The site on large ribosomal subunit protein uL23 from Mycoplasmatota posed a mixed chemical problem: a binder had to cover aliphatic and aromatic side chains on helices while accommodating the exposed backbone and positive charges of nearby loops. The binder was a 121-residue nanobody, numbered here sequentially rather than by an antibody scheme. All structures and binding effects below were computed, and none was measured.

Target sequence: MAKVVDAKYYDLLRTPIITENSMQLVESANRYTFKVPKTANKVEIKKAVEAVFGVEVIKVNTITVLPKYKKVGKYAGLKPGYKKAIVQLKEGQKIPAFAV

Starting nanobody: QVQLQESGGGLVQAGGSLRLSCAASRSDVVLIKVNWYRQPPGMQRELVATININDKTDYADSVKGRFTISRDRARNTVYLQMNSLKPEDTGVYYCNALVLDLRIIRLDEYWGQGTQVTVSS

Predicted starting complex, target first:
Amino acid sequence: MAKVVDAKYYDLLRTPIITENSMQLVESANRYTFKVPKTANKVEIKKAVEAVFGVEVIKVNTITVLPKYKKVGKYAGLKPGYKKAIVQLKEGQKIPAFAV
Amino acid sequence: QVQLQESGGGLVQAGGSLRLSCAASRSDVVLIKVNWYRQPPGMQRELVATININDKTDYADSVKGRFTISRDRARNTVYLQMNSLKPEDTGVYYCNALVLDLRIIRLDEYWGQGTQVTVSS
Repeated sequence: MAKVVDAKYYDLLRTPIITENSMQLVESANRYTFKVPKTANKVEIKKAVEAVFGVEVIKVNTITVLPKYKKVGKYAGLKPGYKKAIVQLKEGQKIPAFAV
Repeated sequence: QVQLQESGGGLVQAGGSLRLSCAASRSDVVLIKVNWYRQPPGMQRELVATININDKTDYADSVKGRFTISRDRARNTVYLQMNSLKPEDTGVYYCNALVLDLRIIRLDEYWGQGTQVTVSS
């Protein structure tokens, strides 16, 4: 039976983090990084990644990134915090979209 | 912004074949997961086939063995090959995709406008 991907999974995964550092984690450790809501837990993140990308997740780590003040010229503002999820895939599995 | 364009629908006799295409309007996107839905006359929209970024596929029981979903990465296009068509396959076929926009690094869901498939007996 073909499955419909739940809209709530899309909400968890809307913002992949693609930087030089996160790309090195992909290459060296098969780990993929996402910006997730602060309320997201590891079980939800695992389920979402597996459902959306069709992969098996063996480990999820989360990191809370605190808000920071940032000044741009004469303006200052609070850069809001977020939760970073680092998702490790089963050996031999990949998400090709992140290999750029 | 991103638009999905379906093509390949039409009128065909039972036992015939059609190939549907779903293409993104921009080249700087990635189709992460693509689904084909159909809506038969007077019925609810139903999932027909799906393909993920790793080219793993799944099918509704009613179309297994007759329909094949596939991807052309170079053309950023997903196809639905429909063989041995039956009158009950008649309906509007919609492309649905989760798309990674490489410009802004964001995943969003998009729907096409649909293409009519009519299978006459």

In the starting model, the binder's CDR1 lay against target Val5, Phe53 and Ala97. CDR2 reached from Ala2 to Phe53 and Pro96, while CDR3 covered Tyr10 and the stretch from Leu13 to Ile18. Each step mutated the template, the best nanobody so far, and was compared with it. Mutations were carried forward only where stated.

The first step changed isoleucine 105 to leucine, arginine 106 to glutamine and leucine 107 to aspartate, and predicted affinity fell sharply. No reliable complex was modelled. In the template's CDR3, Ile105 rested on target Pro16 and Ile18, and Leu107 on target Leu13, Arg14 and Pro16. Placing a carboxylate in that largely nonpolar patch may have outweighed any relief from removing Arg106's charge beside target Arg14.

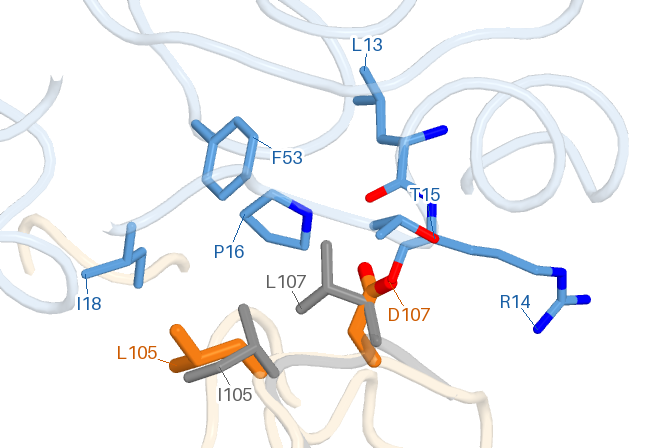
Isoleucine 105 to leucine and leucine 107 to aspartate, overlaid on the earlier pose near target Leu13, Arg14, Pro16 and Ile18, with old side chains gray, new ones orange and target residues blue. Dashes in these pictures mark polar contacts in a single prediction; the text counts only contacts that most of the models share.

Mutating aspartate 58 to valine gave a large predicted loss. This CDR2 residue had lain against target Ala2, and the variant found no dependable binding position. That small contact did not explain so large an effect.

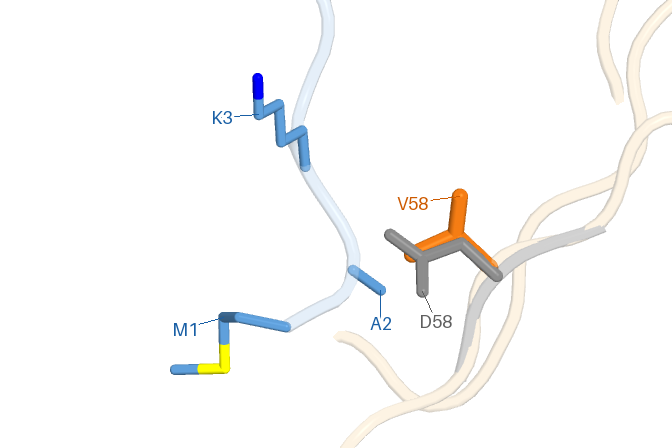
Aspartate 58 to valine, overlaid on the earlier pose beside target Met1, Ala2 and Lys3.

Changing aspartate 58 to arginine was expected to hurt severely. The contact with target Ala2 gave way to an uncertain placement of the whole binder. A positive charge might suit the target's amino terminus poorly, but repulsion could not account for the neutral valine.

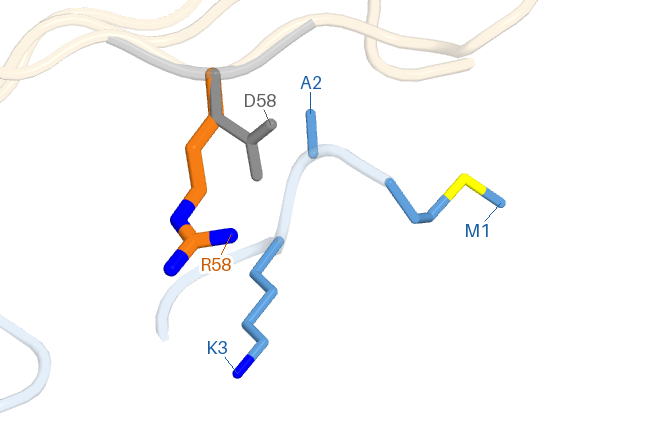
Aspartate 58 to arginine, overlaid on the earlier pose beside target Met1, Ala2 and Lys3.

With leucine 100 to isoleucine and isoleucine 105 to phenylalanine, predicted affinity decreased greatly. Leu100 had only grazed target Pro16 and Ala97, whereas Ile105 had sat against Pro16 and Ile18. Both replacements were hydrophobic, so the lack of a convincing complex suggested a problem of shape.

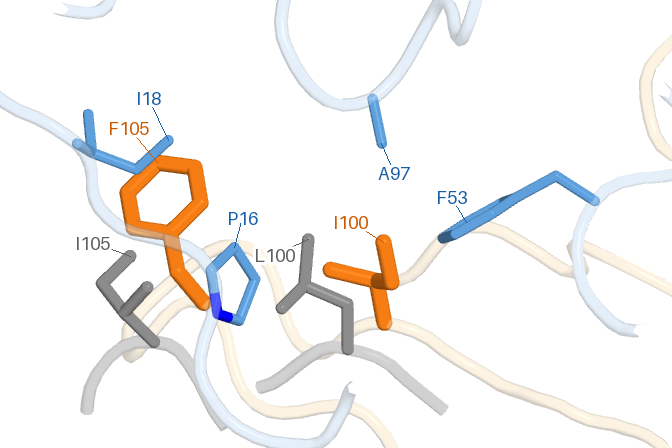
Leucine 100 to isoleucine and isoleucine 105 to phenylalanine, near target Pro16, Ile18 and Ala97.

The next step, asparagine 52 to aspartate with asparagine 54 to leucine, was expected to reduce affinity drastically. In CDR2, Asn52 had touched target Phe53, and Asn54 had hydrogen-bonded to the backbone of target Lys94. A leucine side chain cannot make that bond, which may explain why no clear binding mode emerged.

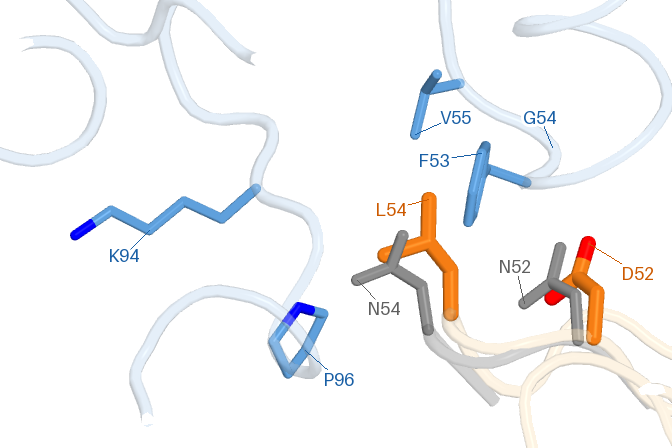
Asparagine 52 to aspartate and asparagine 54 to leucine, near target Phe53, Gly54 and Lys94.

Predicted affinity fell when lysine 33 to phenylalanine, isoleucine 53 to leucine and isoleucine 105 to phenylalanine were combined. The binder's Phe33 kept the contact with target Val5, but Leu53 only brushed target Pro96, where isoleucine had packed. Phe105 retained target Ile18 but lost Pro16, and Asn52 left target Phe53. Looser packing at several points was the likely cost.

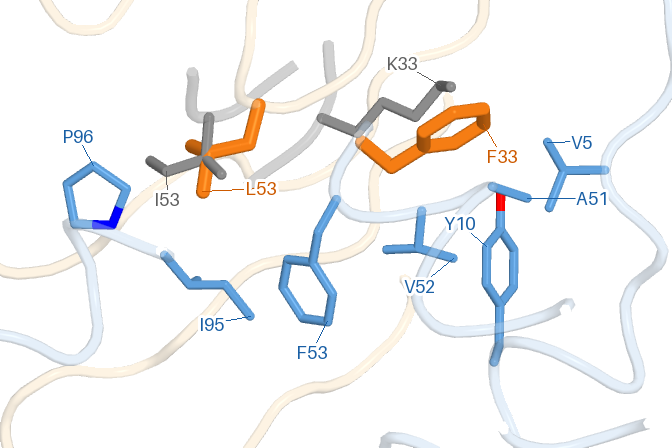
Lysine 33 to phenylalanine and isoleucine 53 to leucine, near target Val5, Phe53 and Pro96.

Asparagine 54 to glutamine with leucine 98 to isoleucine left predicted affinity essentially unchanged. Gln54 preserved the hydrogen bond to the target's Lys94 backbone and reached Val55, while Ile98 added target Val5 to its contact with Tyr10. Other contacts appeared, including a hydrogen bond from Glu109 to target Tyr10, but Asn52 lost target Phe53. Keeping an amide and an aliphatic side chain appeared tolerable, without net benefit.

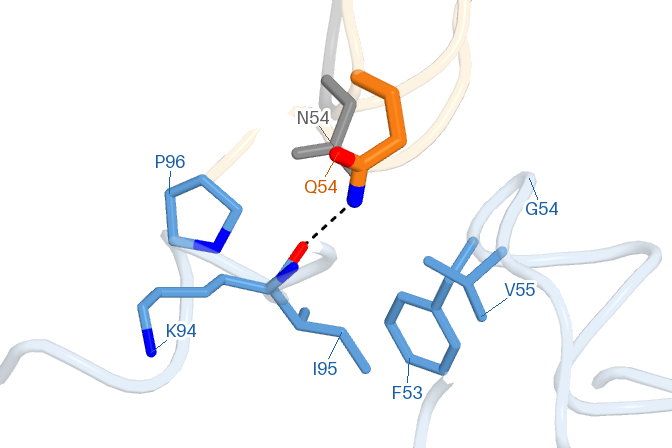
Asparagine 54 to glutamine, near target Val55, Lys94 and Pro96.

A large predicted loss followed isoleucine 53 to leucine, leucine 98 to tyrosine and leucine 107 to asparagine. The original residues had covered target Pro96, Tyr10 and the Leu13 patch, respectively, and the variant could not be placed reliably. Extra bulk at 98 and polarity at 107 were both plausible causes.

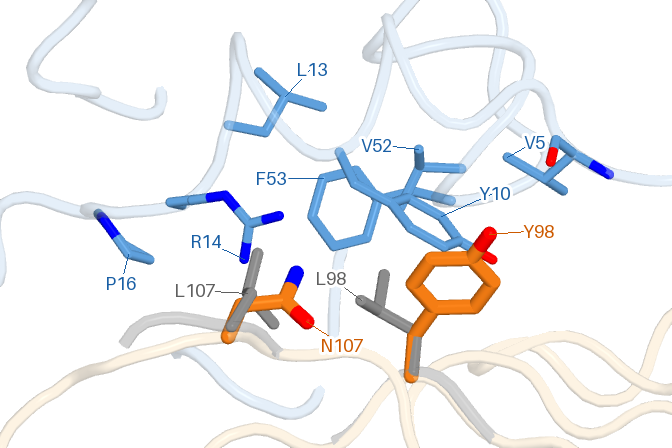
Leucine 98 to tyrosine and leucine 107 to asparagine, overlaid on the earlier pose near target Tyr10, Leu13 and Arg14.

Lysine 33 to arginine together with aspartate 58 to asparagine was expected to hurt badly. The template's contacts with target Val5 and Ala2 gave no explanation for why such conservative mutations left the complex poorly defined.

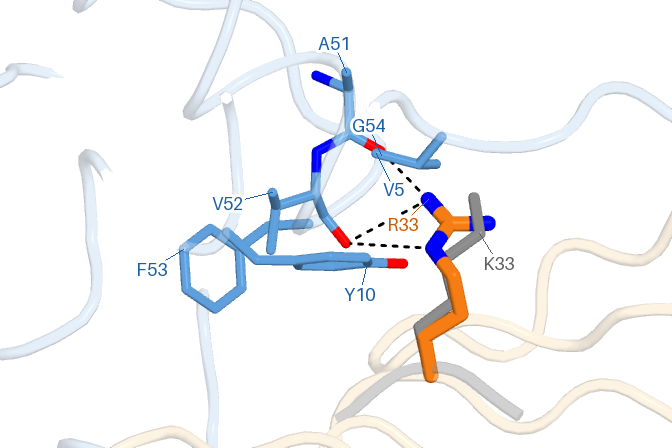
Lysine 33 to arginine, near target Val5, Ala51 and Val52.

Mutating tyrosine 59 to glutamate and aspartate 108 to glycine decreased predicted affinity. Position 59 skimmed target Met1 and Ala2 both before and after. Glycine, however, removed the salt bridge from Asp108 to target Arg14, the more evident liability, and Asn52 again lost target Phe53.

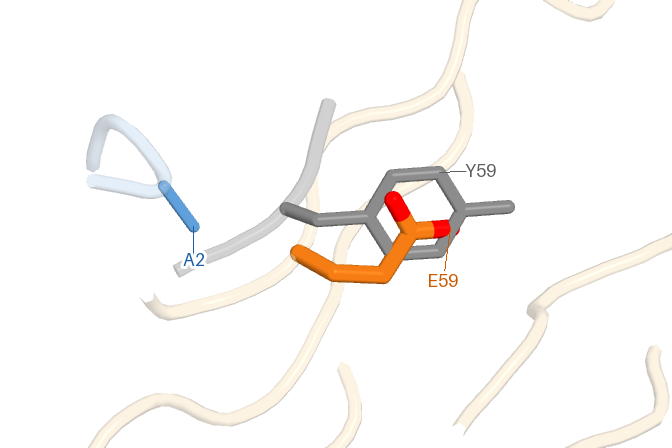
Tyrosine 59 to glutamate, beside target Ala2.

With arginine 106 to glutamate and leucine 107 to methionine, predicted affinity rose. Glu106 made little contact with target Arg14 but ended the close approach of two positive charges. Met107 kept the backbone hydrogen bonds to Arg14 and the packing on target Leu13 and Arg14, while trading Pro16 for Phe53. Either charge relief or the reach of a flexible nonpolar chain could have been responsible. Both mutations entered the template.

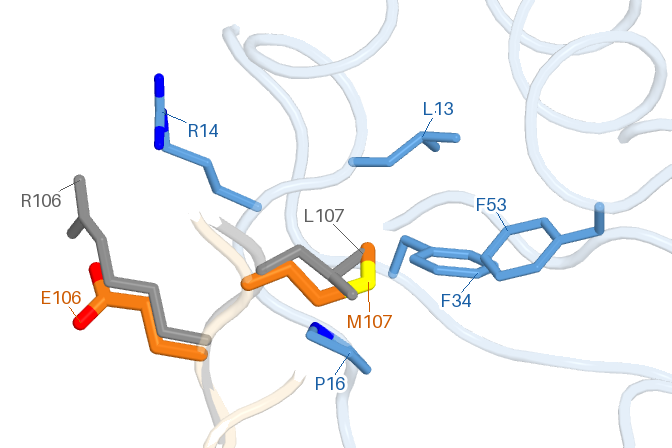
Arginine 106 to glutamate and leucine 107 to methionine, near target Leu13, Arg14, Pro16 and Phe53.

Asparagine 52 to threonine with methionine 107 to tyrosine brought a steep fall in predicted affinity. Both original residues had touched target Phe53, and no trustworthy complex remained. A rigid ring may have fitted poorly where leucine and methionine had been accommodated, although threonine could also have contributed.

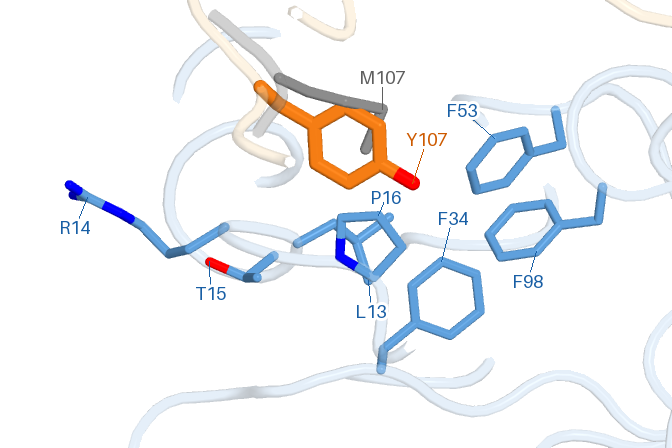
Methionine 107 to tyrosine, near target Leu13, Arg14 and Phe53.

Combining isoleucine 32 to leucine, aspartate 58 to tryptophan and isoleucine 105 to phenylalanine was expected to reduce affinity greatly. These positions had contacted target Phe53, Ala2, and the Pro16 and Ile18 pair, respectively. The binder's placement became uncertain, possibly because two large rings had replaced compact side chains.

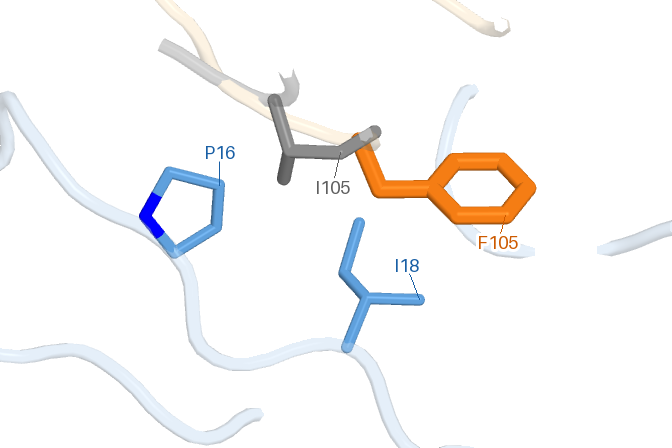
Isoleucine 105 to phenylalanine, beside target Pro16 and Ile18.

Lysine 33 to arginine, made alone, gave a predicted gain. Lysine had packed against target Val5 and Val52. Arginine kept Val5 and hydrogen-bonded to the backbone of target Ala51, a role suited to its guanidinium group. The binder's Asp58 also gained hydrogen bonds to the backbone of target Met1 and Ala2. This pointed to Asn58 as the cause of the earlier paired loss, although the template had since changed. Arg33 was carried forward.

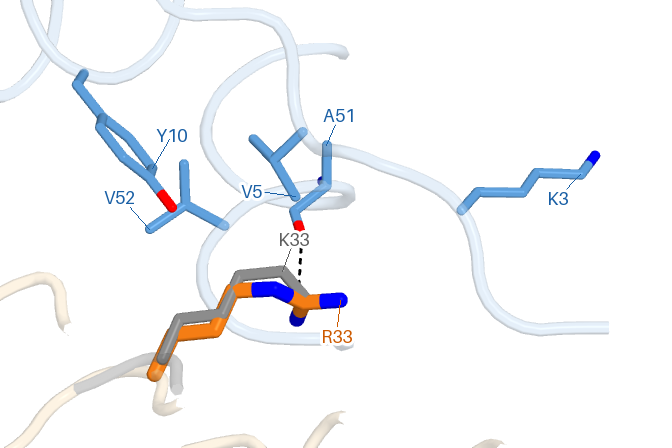
Lysine 33 to arginine, near target Val5, Ala51 and Val52.

Valine 30 to isoleucine made no appreciable difference to predicted affinity. Both residues rested on target Ala97, and the extra carbon found no new partner.

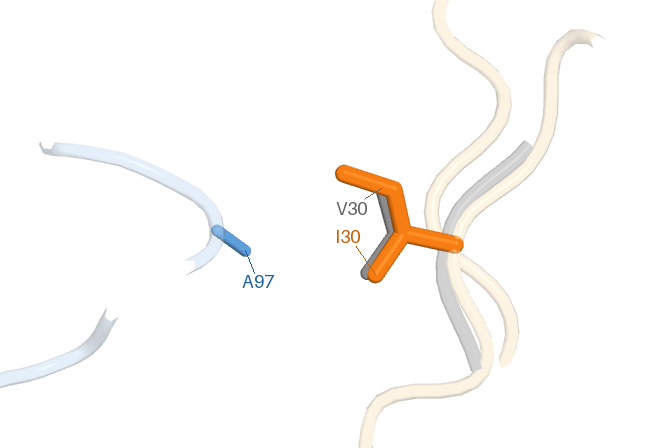
Valine 30 to isoleucine, beside target Ala97.

The combination of asparagine 52 to aspartate, lysine 56 to asparagine and aspartate 58 to proline was expected to enhance affinity. Asp52 stayed against target Phe53, and Asn56 restored a hydrogen bond to the backbone of target Gly54 that Lys56 no longer held. Pro58 gave up aspartate's hydrogen bonds but kept its packing on target Met1 and Ala2. Elsewhere, Arg33 gained target Val52 and Asn54 bonded to the target's Phe53 backbone. Proline may have steadied the binder's backbone as the other replacements at 58 could not, but no mutation was isolated. All three were retained.

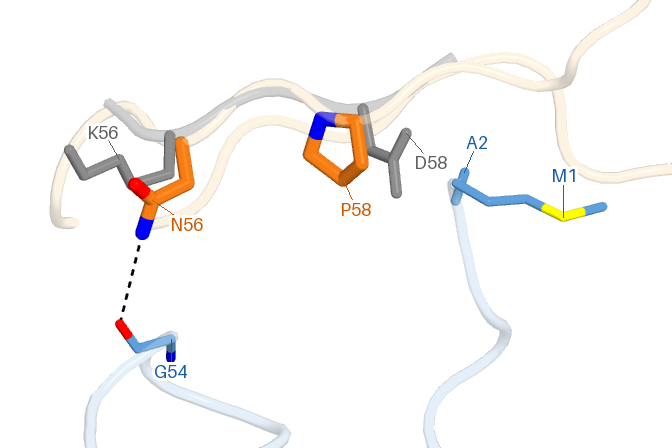
Lysine 56 to asparagine and aspartate 58 to proline, near target Met1, Ala2 and Gly54.

That variant was the best overall, with a confidently modelled interface and a large predicted gain over the start. It carried Arg33, Asp52, Asn56, Pro58, Glu106 and Met107.

Final nanobody: QVQLQESGGGLVQAGGSLRLSCAASRSDVVLIRVNWYRQPPGMQRELVATIDINDNTPYADSVKGRFTISRDRARNTVYLQMNSLKPEDTGVYYCNALVLDLRIIEMDEYWGQGTQVTVSS

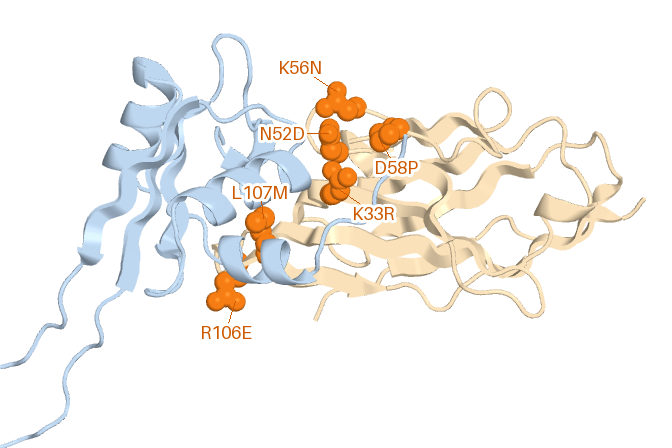
The final complex, with the target pale blue, the binder pale orange and side chains that differ from the start as orange spheres.

Taken together, the predictions favored aliphatic packing edged by hydrogen bonds to the target's backbone. The binder's Ile32, Ile53 and Met107 surrounded target Phe53, Leu98 covered target Tyr10, and Ile105 covered target Pro16 and Ile18. Arginine at 33 and amides at 54 and 56 supplied the hydrogen bonds, while acidic residues at 106 and 108 suited target Arg14. Position 58 fared well only as aspartate or, in combination, proline. The predictions argued against other residues there, and, less firmly because the mutations came in groups, against aromatic rings at 105 or 107, polar residues at 107, leucine at 53 or 54, and removal of the Asp108 salt bridge.